# Reviewing a nanobody interface with a Bacteroidota antibiotic biosynthesis monooxygenase

An arginine on an otherwise rather acidic helix marked this site on the target, an antibiotic biosynthesis monooxygenase from Bacteroidota. The starting nanobody met it with both framework and CDR3, while CDR1 and CDR2 faced a run of aspartates and a glutamate. All structures and binding outcomes here came from computation, and none was measured.

Target sequence: MFAAVYSFKVKEGRDDEFIKAWRELTQFIYSFEGSLGSRLHHEGNGTYLAYAQWPNEEVYDKAGDNLPDEADEWRTLMRDACISITTLHKLELIDDLLKDKPSKKADQ

Starting nanobody: QVQLQESGGGLVQAGGSLRLSCAASGNPYHLSYMGWYRQAPGKEREFVAAITRSGRTLYADSVKGRFTISRDNAKNTVYLQMNSLKPEDTAVYYCASDRWDYWGQGTQVTVSS

Numbering ran sequentially along each chain, not by an antibody scheme, which made that target arginine R79. The starting nanobody served as the first lead.

## 1. Y33V and W100R

The candidate combining Y33V in CDR1 with W100R in CDR3 was predicted to bind far worse. Y33 had rested against target D72 and R75 and hydrogen-bonded to T76, while W100 had nestled among target Y6, M78, R79 and I85. No reliable pose emerged. Putting a charge into that largely nonpolar patch, beside R79, was a plausible cause, but neither substitution was tested alone.

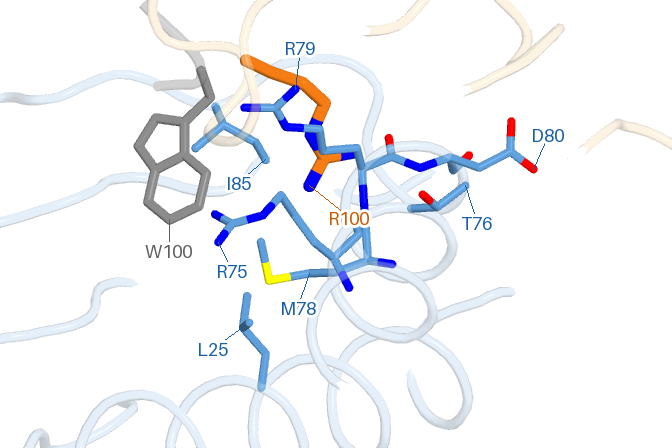
W100R overlaid on the earlier pose near target M78, R79 and I85, with the old side chain gray, the new one orange and target residues blue. These views use one predicted model apiece and draw its polar contacts as dashes; the discussion ignores those that don't recur across predictions.

## 2. L58K

Predicted binding was reduced by L58K in CDR2. The leucine had lain against target E73. Lysine might have paired with that acid, but the candidate could not be placed with confidence, suggesting that nonpolar packing suited this position better than a flexible charge.

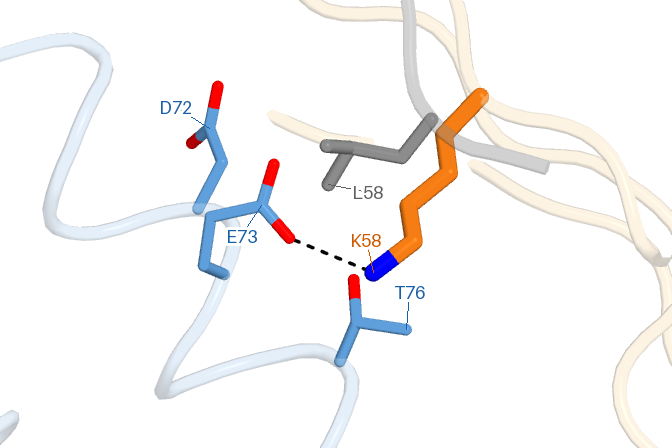
L58K beside target D72, E73 and T76.

## 3. S97D and W100L

Together, the CDR3 substitutions S97D and W100L came out behind in the prediction. The backbone of S97 had hydrogen-bonded to target R79, which the W100 ring also touched. The new pose was uncertain. Leucine probably covered less of the nonpolar patch than tryptophan, although the added aspartate could have shared the blame.

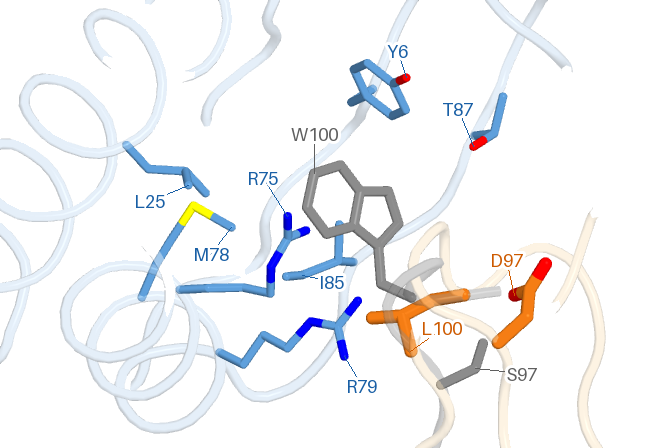
W100L and S97D near target Y6, M78, R79 and I85.

## 4. S97Y and D101Q

Pairing S97Y with D101Q in CDR3 had a strongly negative predicted effect. In the current lead, these positions formed hydrogen bonds to target R79 and T87, respectively. The candidate gave no dependable pose, so crowding by tyrosine could not be distinguished from loss of the aspartate.

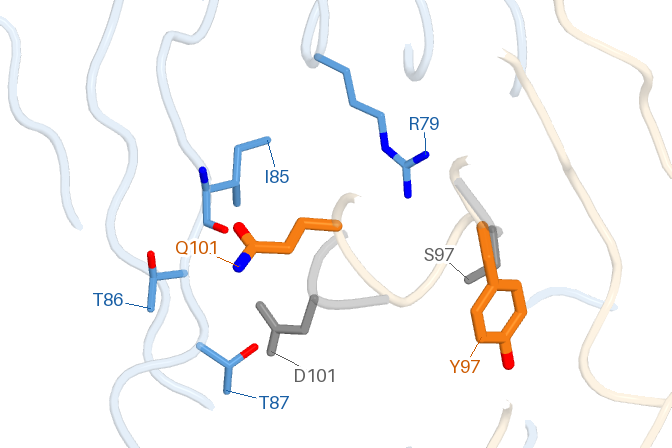
D101Q and S97Y overlaid on the earlier pose, with target R79, I85, T86 and T87.

## 5. D101Q

On its own, D101Q was also predicted to bind far worse. The aspartate had bonded to T87 on a target strand, and with the longer, neutral glutamine no convincing complex formed. This substitution was enough to account for the previous result, leaving the effect of S97Y unknown.

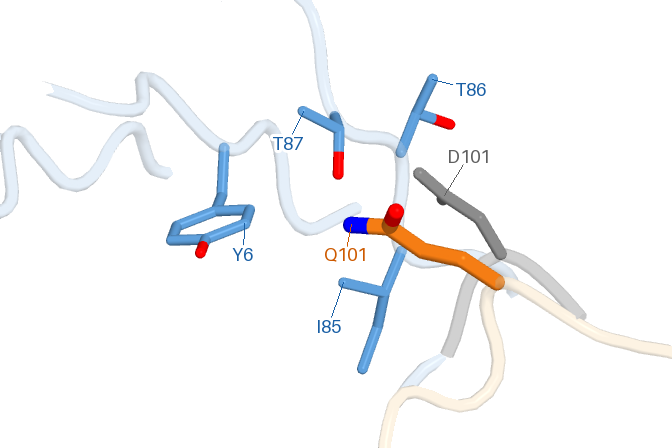
D101Q overlaid on the earlier pose near target Y6, I85, T86 and T87.

## 6. S32R and T52R

Predicted binding was greatly improved by S32R in CDR1 with T52R in CDR2, and this candidate became the current lead. S32 had hydrogen-bonded to target D65 and the G64 backbone. R32 lay along both residues, formed a salt bridge with D65 and reached the backbone of target K62 and A63. Where T52 had simply touched target D72, R52 added salt bridges to D69 and D72 and hydrogen bonds to the L67 and P68 backbone.

Elsewhere, binder N27 and H30 gained hydrogen bonds to target D61, while binder R53 lost its salt bridge to D65. Long, positive side chains appeared well matched to this stretch of acids and backbone carbonyls, though the credit belonged to the pair.

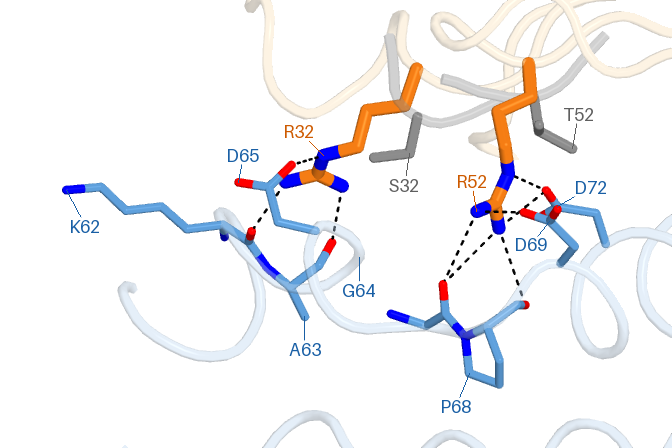
S32R and T52R along target K62, A63, G64, D65, L67, P68, D69 and D72.

## 7. A96K and D98E

The candidate carrying A96K and D98E in CDR3 fell far behind in the prediction. A96 had only grazed target R79, and D98 had only grazed R75. Those slight contacts did not explain the result, and no trustworthy pose was available. Lysine near the target arginines might have caused crowding or repulsion, but its effect was not isolated.

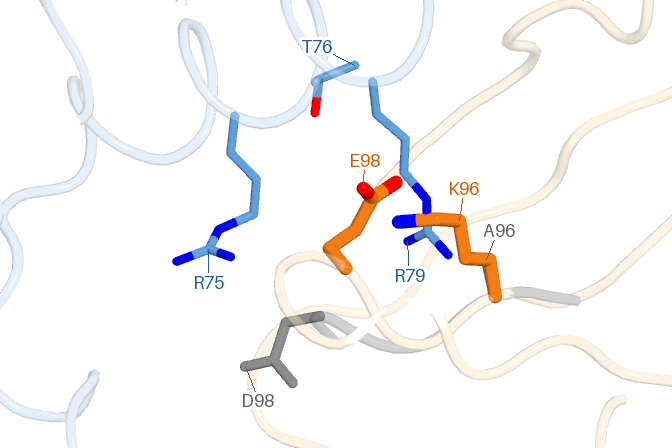
D98E and A96K overlaid on the earlier pose beside target R75, T76 and R79.

## 8. Y29K

Y29K in CDR1 was expected to hurt binding substantially. The tyrosine had leaned on target K62, whereas lysine hydrogen-bonded to the D61 backbone. Binder N27 and H30 both lost their bonds to D61, so the ring may have helped hold CDR1 in position for its neighbors.

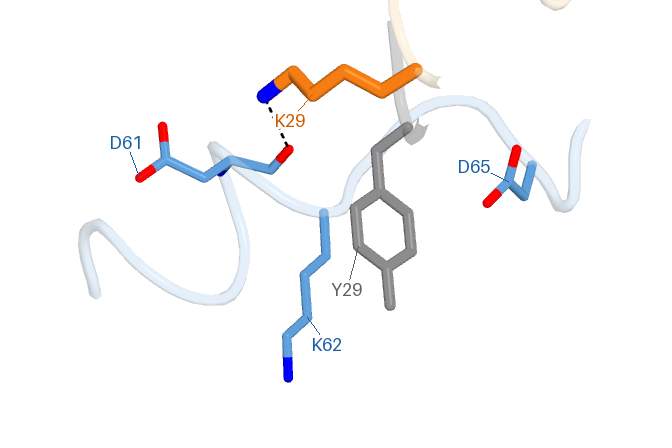
Y29K near target D61, K62 and D65.

## 9. Y102S

Predicted binding was essentially unchanged by Y102S in CDR3, and the substitution was not kept. Both side chains made only glancing contact with target R79, consistent with a peripheral position. The hydrogen bond from binder D101 to target T87 disappeared without evident cost, hinting that this bond alone did not explain the need for aspartate.

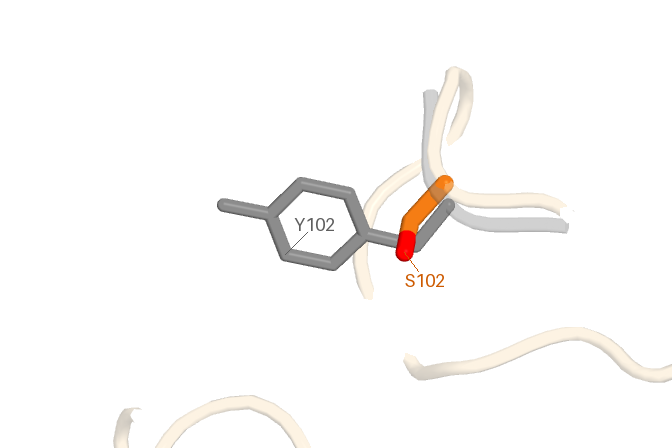
Y102S, with no target residue close enough to be drawn.

## 10. Y33L

With Y33L in CDR1, the nanobody was predicted to bind better, and the substitution joined the current lead. Tyrosine had touched target D72 and R75 and hydrogen-bonded to T76 and the D72 backbone. Leucine kept only the packing against D72, while binder L58 shifted from T76 to D72. Fewer contacts did not readily explain a gain, though a smaller side chain might have fitted more easily beside the new arginines.

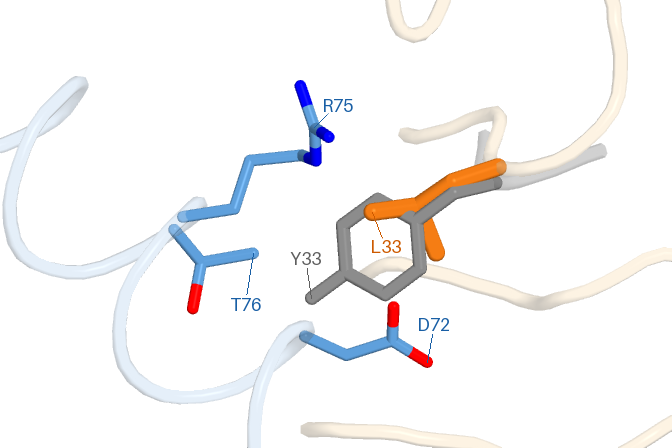
Y33L facing target D72, R75 and T76.

## 11. S54K

The predicted effect of S54K in CDR2 was positive, and it was carried forward. The serine had no persistent target contact in the current lead, and lysine merely brushed D65. Binder R32, however, traded its bonds to target K62, A63 and D65 for a hydrogen bond to the G64 backbone and a salt bridge with D72, despite approaching the positive R75. The benefit may have come from this rearrangement or from extra positive charge near an acidic surface.

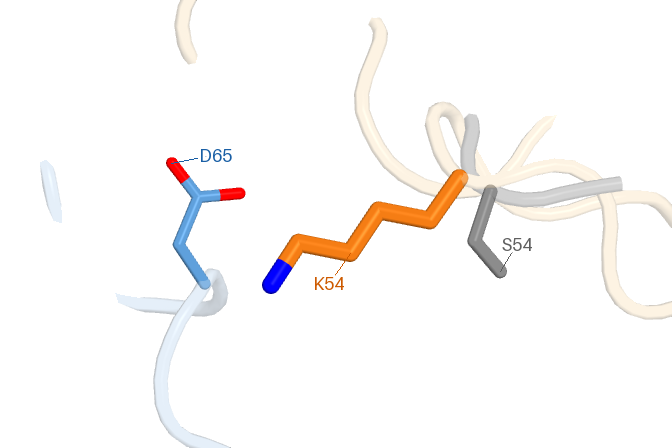
S54K near target D65.

## 12. D98N

D98N in CDR3 reduced predicted binding. The aspartate had sat at the fringe of target R75 and R79. N98 made a backbone hydrogen bond to R75, but binder R99 lost its bond to the target A63 backbone, and binder L58 left D72. A negative charge near the two target arginines was probably useful even without a salt bridge.

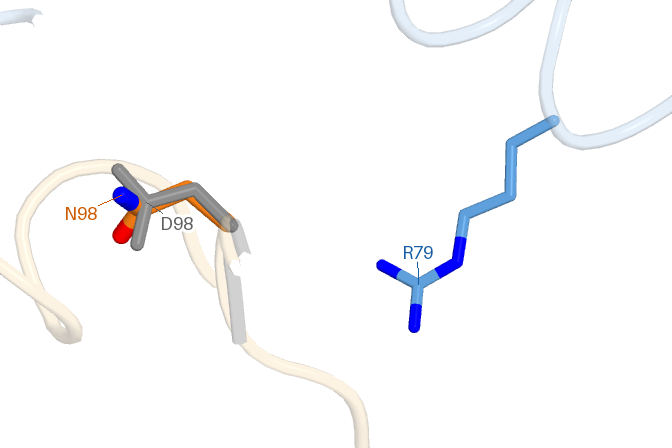
D98N beside target R79.

## 13. H30S

The CDR1 substitution H30S was predicted to make binding far worse. Histidine had hydrogen-bonded to both the side chain and backbone of target D61, whereas serine made no lasting contact. Binder N27 also lost D61, and R32 returned to its earlier partners. Serine was presumably too short to sustain this network.

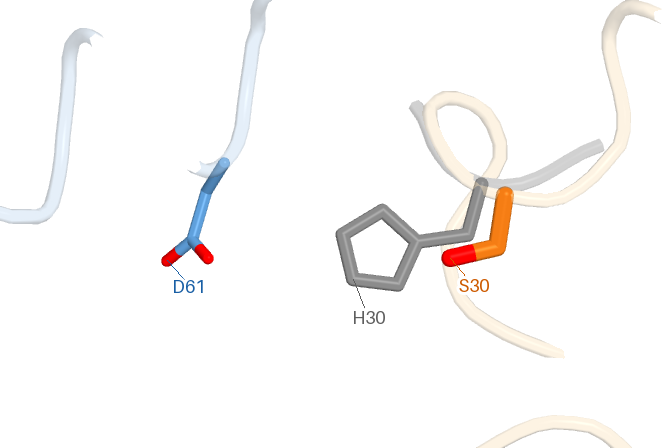
H30S next to target D61.

## 14. R56Y

R56Y in CDR2 came out ahead in the prediction and entered the current lead. Arginine had lain against target D69 and formed a salt bridge with it. Tyrosine kept that packing, extended it to E73 and hydrogen-bonded to E73, while binder R52 lost some contact with D69. With other positive residues already nearby, a ring covering the surface may have offered more than another charge.

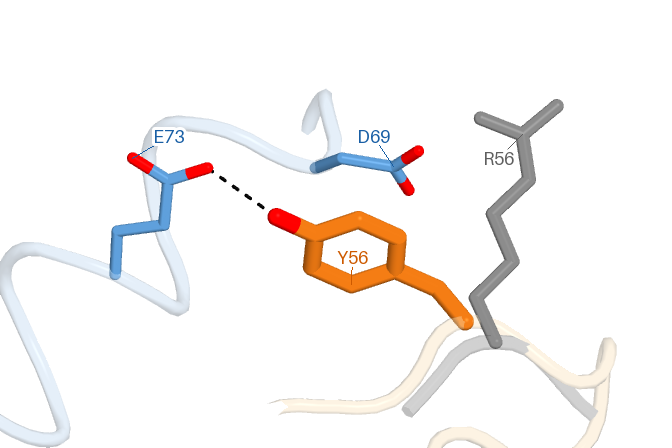
R56Y against target D69 and E73.

## 15. D101A

Predicted binding was sharply reduced by D101A in CDR3. The aspartate had sat against target T87, bonding to its side chain and backbone, and the alanine candidate had no well-defined pose. As with glutamine, the result suggested that the charge or shape of aspartate helped seat CDR3.

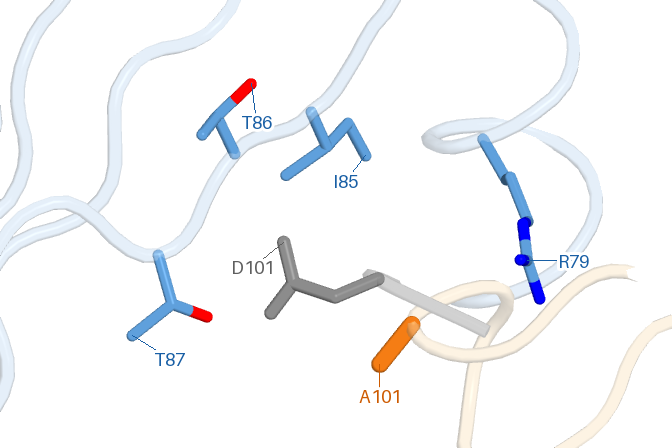
D101A overlaid on the earlier pose near target R79, I85, T86 and T87.

## 16. Y56F

Y56F in CDR2 left predicted binding about the same, so tyrosine stayed. Phenylalanine gave up the hydrogen bond to target E73 but covered D69, D72 and E73, while binder L58 lost contact with D72. The ring therefore seemed to matter more than its hydroxyl.

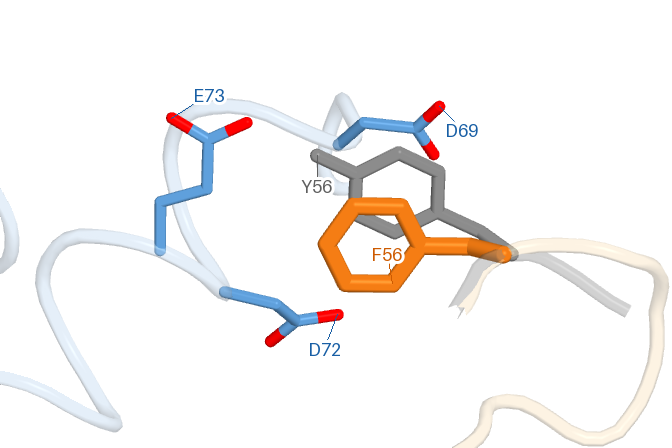
Y56F beside target D69, D72 and E73.

## The resulting design and what the predictions favored

The best design carried S32R, Y33L, T52R, S54K and R56Y. It had a confidently modelled interface and was predicted to bind far better than the starting nanobody.

Final nanobody: QVQLQESGGGLVQAGGSLRLSCAASGNPYHLRLMGWYRQAPGKEREFVAAIRRKGYTLYADSVKGRFTISRDNAKNTVYLQMNSLKPEDTAVYYCASDRWDYWGQGTQVTVSS

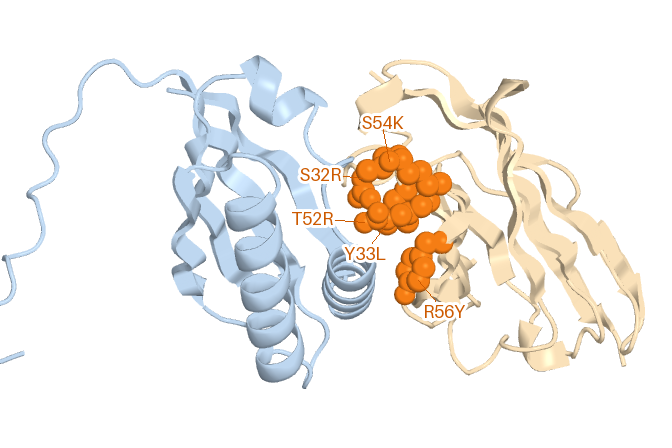
The whole final complex, with the target pale blue, the binder pale orange and side chains that differ from the start as orange spheres.

Along the target's acidic stretch from D65 to E73, the predictions favored arginines at binder positions 32 and 52, tested only as a pair, and a nearby lysine at 54. Positive charge did not suit every position there: 56 did better with an aromatic ring, and 58 with leucine than lysine. Leucine was also preferred to tyrosine at 33.

The predictions further favored keeping binder Y29 and H30 against target K62 and D61, an acidic D98 near R75 and R79, and D101 at T87. W100 appeared to suit the nonpolar patch around target M78 and I85, although it was never replaced alone. Framework Y37, F47 and W103 packed around target R79 and D80 and went untested. The changes to avoid were neutralizing either CDR3 aspartate, disturbing the CDR1 network around D61 and, more tentatively, shrinking W100 or adding positive charge beside target R79.